The target is a colicin E3-like ribonuclease domain-containing protein from Clostridia.

Target sequence: MRLKIRRNKHLIPYSPPSFLEDCFILSKRIEGKKTWKSRDGKRLYQWDSQHGDVEIYSAKNGVHLGSADKITGRTIKPAVKGRKLSDV

Starting nanobody, numbered sequentially along the chain: QVQLVESGGGLVQAGGSLRLSCAASGSTSGLSIMGWYRQAPGKQREVVATSLSDGTTNYADSVKGRFTISRDNDKNTVDLQMNNLKPEDTADYYCRAILQYSLTIEDGYWGQGTQVTVSS

Structure prediction before any mutation:
Amino acid sequence: MRLKIRRNKHLIPYSPPSFLEDCFILSKRIEGKKTWKSRDGKRLYQWDSQHGDVEIYSAKNGVHLGSADKITGRTIKPAVKGRKLSDV
Amino acid sequence: QVQLVESGGGLVQAGGSLRLSCAASGSTSGLSIMGWYRQAPGKQREVVATSLSDGTTNYADSVKGRFTISRDNDKNTVDLQMNNLKPEDTADYYCRAILQYSLTIEDGYWGQGTQVTVSS
């Protein structure tokens, strides 16, 4: 009897180099995920292992602002309506 | 071109204080963010504190309440007052200046570094 193993997704682990190397690392996780804070304190970042990019949230209220390229930090995807971090 | 020169590092006992200074010279118009970074042996470099030209400051959680960043826009200096120092604060400390608000790691200038050693 042979067990068939199904690959559901490619997960892309975070690795340097990235613009996150120049960001604050928060001491606690938000929604269970490692979180970075921008140098100016206005944005929070979390790694998206499904797409290999960086989710951007407002540090003030947690509202999703889009996704950033890992290397440049430039926004490459728009905000997703209704997506928000709690406990910000 | 901007040059950054750090000073004020040294050896201090735990619980002590040090003040680091960074002076920017050269083509300093347009500096947006100045800050302090550190790298301990065998660890990745990390941002410690930042100061925006409008006076806004941000700190790593590990130094909040103990370190104070201050900036003089007229002299183009940024200082880091480090109080209640702990052995885990031992690192090379680097000044950084960034010409405009940017998210890329390639924007800006680095100093040569100054060593801080905190003995127990």
């Amino acid at each position: 009897m042979r067990l068939k193993i199904r690959r559901n997704k490619h997960l892309i682990p975070y690795s340097p180099p990235s613009f996150l190397e120049d960001c604050f690392i928060l001491s606690k996780r938000i929604e269970g995920k490692k979180t970075w804070k921008s140098r100016d304190g206005k944005r929070l970042y979390q790694w998206d292992s499904q797409h290999g990019d960086v989710e951007i949230y407002s540090a003030k209220n947690g509202v999703h602002l889009g996704s950033a390229d890992k290397i440049t930090g430039r926004t490459i995807k728009p905000a997703v309506k209704g997506r928000k971090l709690s406990d910000v | 071109q901007v040059q950054l020169v750090e000073s004020g590092g040294g050896l201090v006992q735990a619980g002590g204080s040090l003040r680091l200074s960074c002076a920017a010279s050269g083509s300093t118009s347009g500096l947006s963010i100045m800050g302090w970074y550190r790298q301990a042996p065998g660890k990745q470099r990390e941002v410690v504190a930042t100061s925006l030209s409008d006076g806004t400051t941000n700190y790593a959680d590990s130094v909040k309440g103990r370190f104070t960043i201050s900036r003089d826009n007229d002299k183009n200096t940024v200082d880091l007052q480090m109080n209640n120092l702990k052995p885990e604060d031992t690192a090379d400390y680097y000044c950084r200046a960034i010409l405009q608000y940017s998210l890329t790691i390639e924007d800006g200038y680095w100093g040569q570094g100054t060593q801080v050693t905190v003995s127990s």

All structures and effects described here come from computation, not from experiment.

## Trial 1

Q: What does L103→E + I105→R + E106→D do to the nanobody's CDR3?

A: It is predicted to diminish binding greatly. Originally I105 rests against target F19 and D22, L103 grazes target T72, and E106 has no steady partner. The variant finds no reliable binding position, so contacts cannot identify the cause.

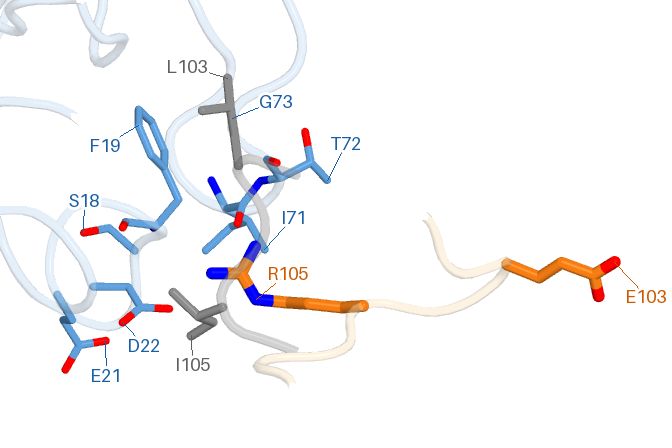
I105→R and L103→E are overlaid on the parent pose near target F19, D22 and T72, with old side chains gray, new ones orange and target residues blue. Throughout, dashed lines are the polar contacts of just the one model drawn; the text goes by what most predictions agree on, which may be fewer bonds.

## Trial 2

Q: How does I98→W + L103→E + D107→S fare in the same loop?

A: The modelled interaction gets stronger, and this becomes the parent sequence. E103 forms a salt bridge with target R39 and a hydrogen bond to target Y45, which leucine could not. W98, like the isoleucine, lies against R39, while position 107 remains unengaged. Framework Y37 gains a hydrogen bond to the backbone of target D22. An acid and an aromatic ring both plausibly suit arginine, though their contributions are not separated.

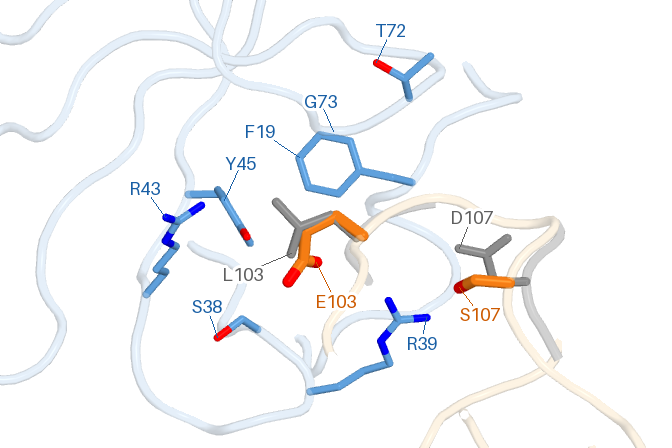
L103→E and D107→S are shown with target R39, Y45 and T72.

## Trial 3

Q: What follows from L52→A + N58→L in CDR2, plus W98→I?

A: This is a much poorer predicted binder. A52 loses contact with target D40, although L58 adds target D40 and G41 to its contact with F24, and I98 still meets target R39. The binder also loses the bonds from its Y37 and R45 to target D22, and from its S102 backbone to R39. The added nonpolar contact apparently cannot offset these losses.

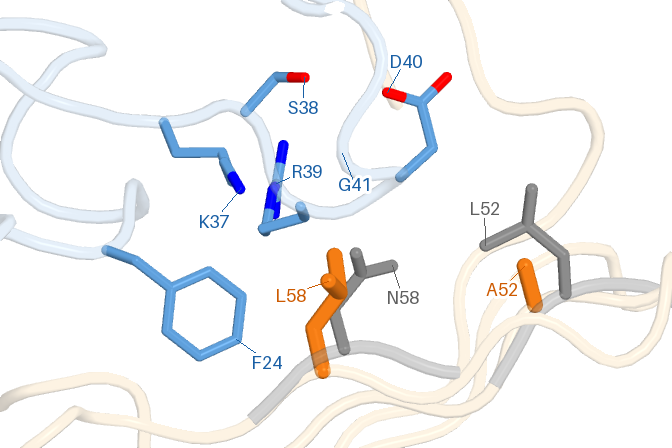
N58→L and L52→A appear beside target F24, D40 and G41.

## Trial 4

Q: What about L52→T + D54→S + E103→R?

A: Predicted binding weakens sharply, and no dependable pose emerges. In the parent, L52 touches target D40 and D54 has no steady contact. E103→R puts a positive charge where an acid paired with target R39, so repulsion is a possible cause.

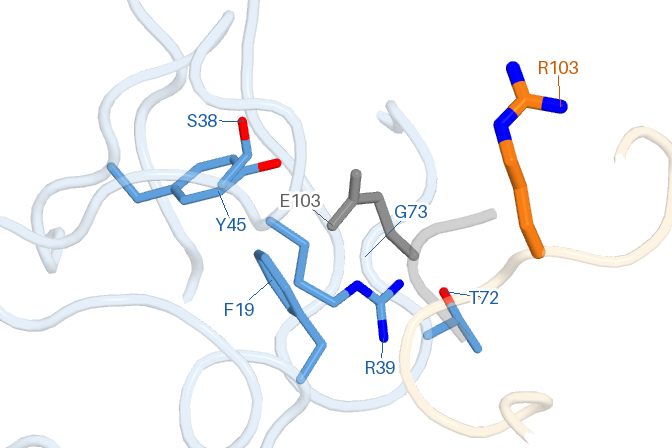
E103→R is overlaid on the parent pose near target R39 and Y45.

## Trial 5

Q: How does the complex respond to I33→L + T50→K + S102→T?

A: The set is predicted to be highly damaging, and the placement becomes uncertain. Parent I33 in CDR1 contacts target D40, and the S102 backbone bonds to target R39. T50 sits against target F24 and R39, hydrogen bonding to the R39 backbone; a long, positive lysine may fit badly there.

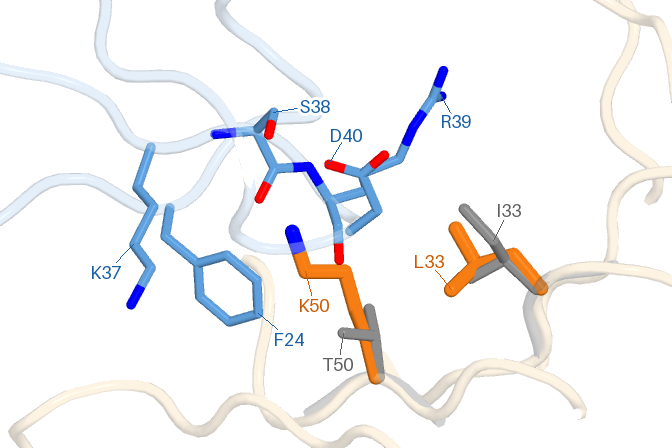
T50→K and I33→L are overlaid on the parent pose by target F24, R39 and D40.

## Trial 6

Q: What is the effect of N58→H + R96→D + I105→L?

A: The modelled interaction gets far weaker, with no convincing pose. Parent N58 and I105 touch target F24 and F19, respectively. R96 lies near the like charge of target R39 but forms a salt bridge with target D22. Aspartate would set acid against acid, perhaps outweighing any relief near R39.

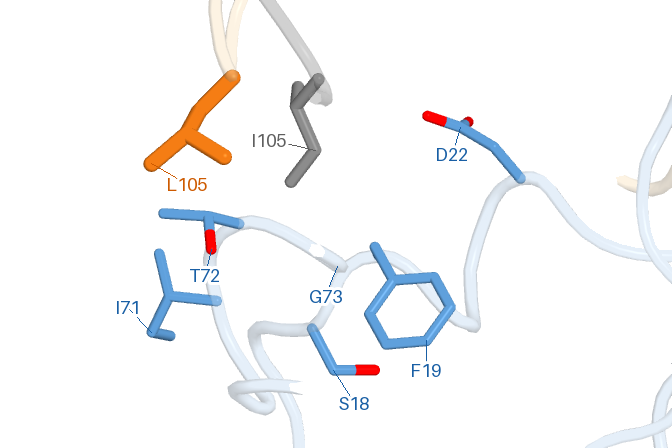
I105→L is overlaid on the parent pose near target F19 and D22.

## Trial 7

Q: Where does T50→Y + Y101→N + T104→N lead?

A: It is predicted to weaken binding severely, leaving the pose unresolved. Parent Y101 lies against target D40, and T104 against target T72. Tyrosine may crowd the space T50 fills between target F24 and R39, though losing the Y101 ring could also matter.

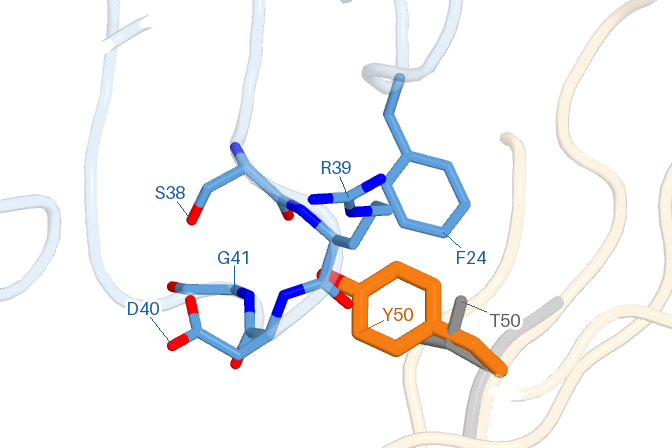
T50→Y is overlaid on the parent pose beside target F24 and R39.

## Trial 8

Q: What happens with L52→T + L99→K + I105→R?

A: The combination is predicted to boost binding greatly and becomes the parent sequence. Where I105 touched only target F19, R105 also reaches target S18 and forms a salt bridge with target E21. Arginine likely suits this spot because its stem can lie against the ring while its tip meets the acid. T52 retains contact with target D40, position 99 stays unengaged, and framework V47 loses target C23.

L52→T and I105→R each appeared in an earlier losing set, so a group's outcome need not describe its members.

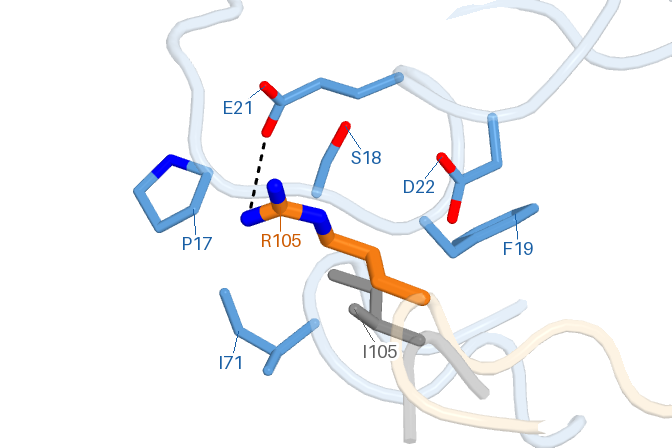
I105→R is shown with target S18, F19 and E21.

## Trial 9

Q: What comes of T52→S + N58→G + S102→N?

A: Binding is predicted to diminish substantially. In this parent, N58 touches target F24 and hydrogen bonds to target K37 and the D40 backbone; glycine only brushes F24. S52 scarcely reaches D40, and N102 loses the backbone bond to target R39. The smaller CDR2 side chains seem too short to hold this surface.

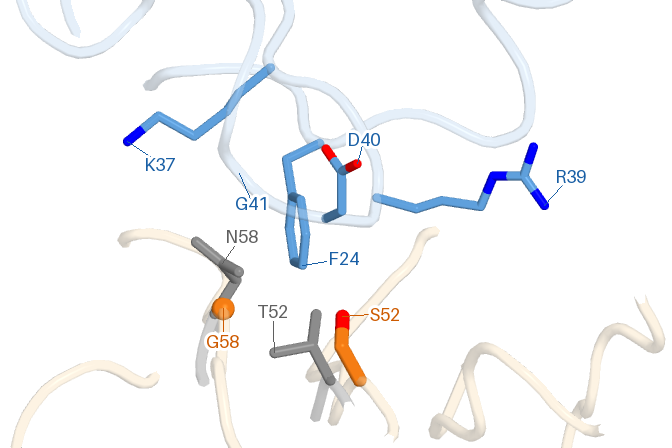
N58→G and T52→S appear near target F24, K37 and D40.

## Trial 10

Q: How does T50→L + Y59→R + R96→M compare?

A: It is a far poorer predicted binder, without a trustworthy pose. Parent Y59 only skims target F24. Leucine lacks the small size and hydroxyl of T50, and methionine cannot reproduce the salt bridge from R96 to target D22; either could contribute.

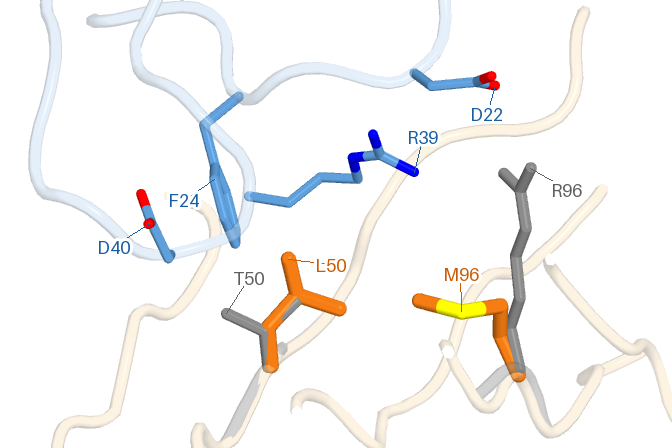
T50→L and R96→M are overlaid on the parent pose near target D22, F24 and R39.

## Trial 11

Q: What results from I33→Y + E103→F + T104→Q?

A: The modelled interaction gets much weaker. Y33 adds target R39 to its contact with D40, but binder Y101 loses D40, perhaps through competition for space. E103 by now only grazes target T72 and G73, and the contacts of F103 are equally faint, as are those at 104 before and after. These shifts explain the large drop only partly.

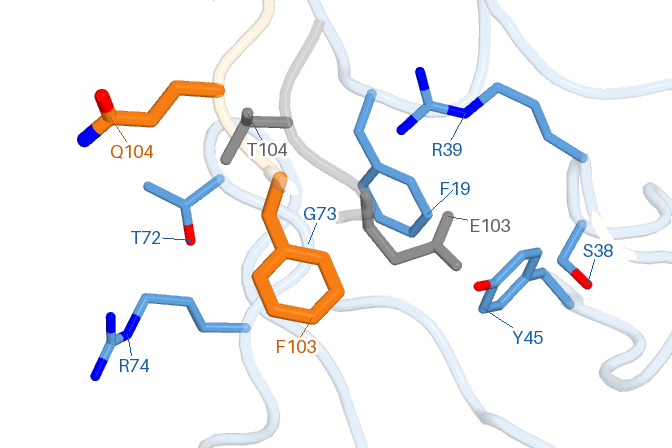
E103→F and T104→Q are shown with target F19, T72 and G73.

## Trial 12

Q: And N58→S + R96→Y + Y101→A?

A: These substitutions are predicted to weaken binding heavily, and no reliable pose remains. They remove the amide that bonds to target K37 and D40, the charge that pairs with target D22, and a ring that rests on D40. Their separate costs are unknown.

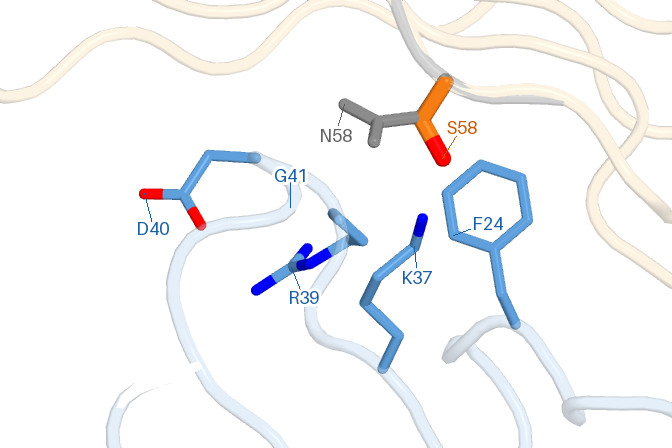
N58→S is overlaid on the parent pose by target F24, K37 and D40.

## Trial 13

Q: What does I33→N + Y59→M + E103→Y bring?

A: Predicted binding falls steeply, with the pose undetermined. Parent Y59 and E103 hardly touch the target, so replacing I33 against target D40 is a suspect, but the contacts cannot settle it.

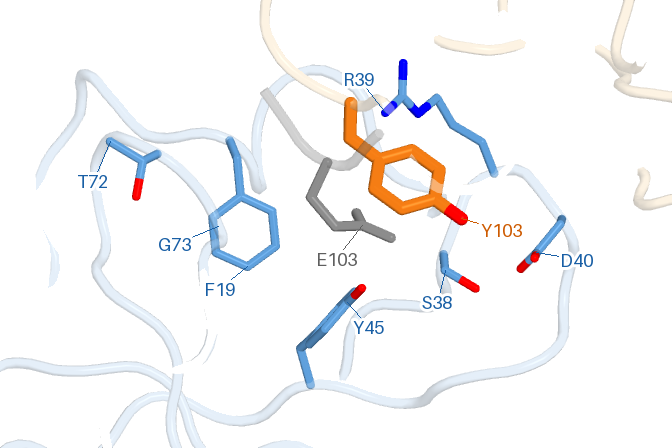
E103→Y is overlaid on the parent pose near target R39, T72 and G73.

## Trial 14

Q: How does N58→L + W98→I + R105→I perform?

A: It is a poorer predicted binder, though the drop is moderate. L58 covers target F24, D40 and G41 but lacks the asparagine's hydrogen bonds. I98 just grazes target R39, and I105 gives up target S18, F19 and E21. This is consistent with the longer parent side chains at 98 and 105 being useful.

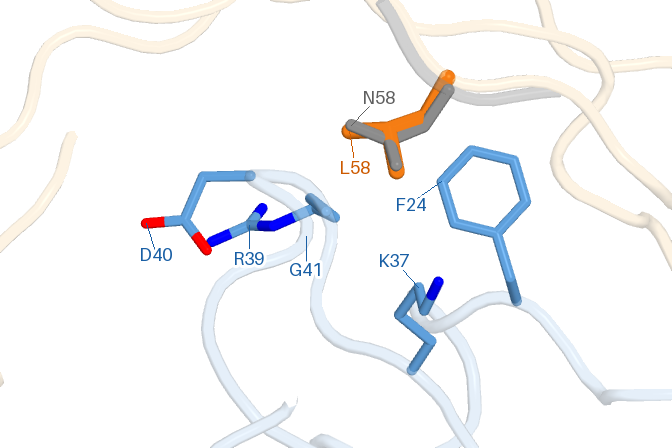
N58→L appears beside target F24, K37, D40 and G41.

## Trial 15

Q: What changes with I33→Y + Y59→W + E103→Q?

A: The modelled interaction weakens greatly, and the pose shifts. Y33 again reaches target R39 as well as D40, W59 skims target F24 and K37, and Q103 has no steady partner. Binder E106 gains a salt bridge with R39, but binder Y37 loses target D22 and T52 loses D40. The bulkier rings may displace established contacts.

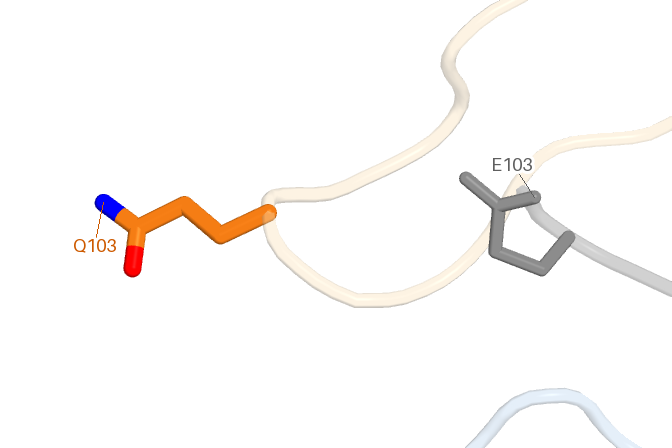
E103→Q is shown with the old binder overlaid on the new pose and no target residue near enough to draw.

## Trial 16

Q: What is the outcome of T52→R + Y101→H + R105→H?

A: It is predicted to be very damaging. R52 still meets target D40 but brings its charge near target K42, while H101 and binder N58 lose their hold on D40. H105 keeps target F19 and hydrogen bonds to target D22 and the T72 backbone, yet forfeits the salt bridge with target E21. The new bonds apparently do not compensate.

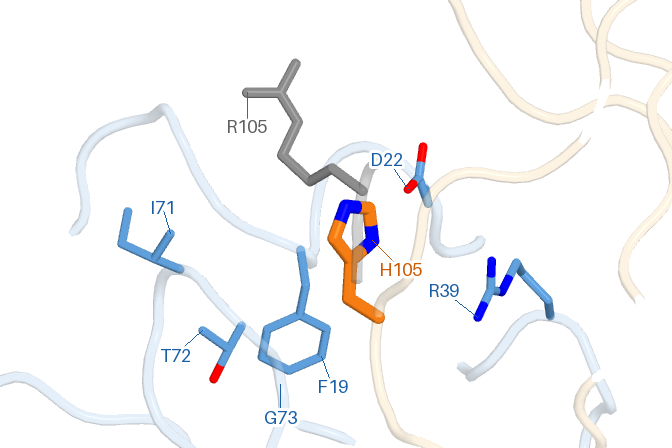
R105→H is shown near target F19, D22 and T72, with the old binder overlaid on the new pose.

## What the predictions favor

The best design comes from trial 8 and carries L52→T + I98→W + L99→K + L103→E + I105→R + D107→S. It is a far better predicted binder than the start, with a confidently modelled interface.

Final sequence: QVQLVESGGGLVQAGGSLRLSCAASGSTSGLSIMGWYRQAPGKQREVVATSTSDGTTNYADSVKGRFTISRDNDKNTVDLQMNNLKPEDTADYYCRAWKQYSETRESGYWGQGTQVTVSS

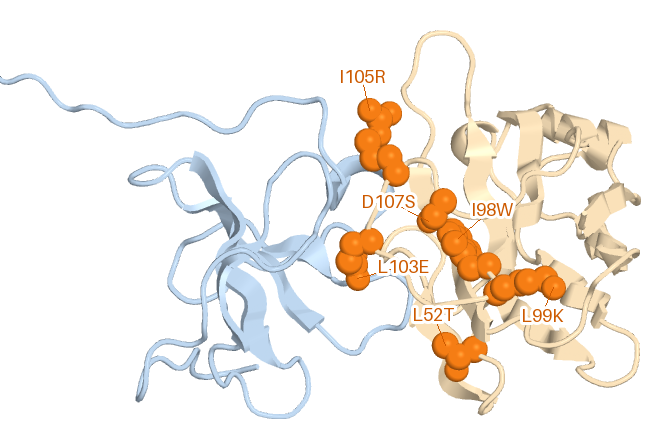
The final complex shows the target in pale blue and the binder in pale orange, with substituted side chains as orange spheres.

Because substitutions come in groups, preferences at single positions are inferences. The predictions favor arginines at binder 96 and 105 facing target D22 and E21, with Y37 also holding D22. Target F24 is covered by binder V47, T50 and N58, while framework D61 hydrogen bonds to target S27.

Around target R39 and D40, the favored binder has aromatic W98 and Y101, aliphatic I33, compact T50 and T52, the backbone bond from S102, and the amide of N58, which also reaches target K37. Binder K99, E103 and S107 make little or no final contact, so their value is unclear.

The predictions argue against removing either arginine, enlarging position 33 or 50, replacing N58, or putting a very small or positive side chain at 52. Extra contact is not favored when it costs established hydrogen bonds and salt bridges.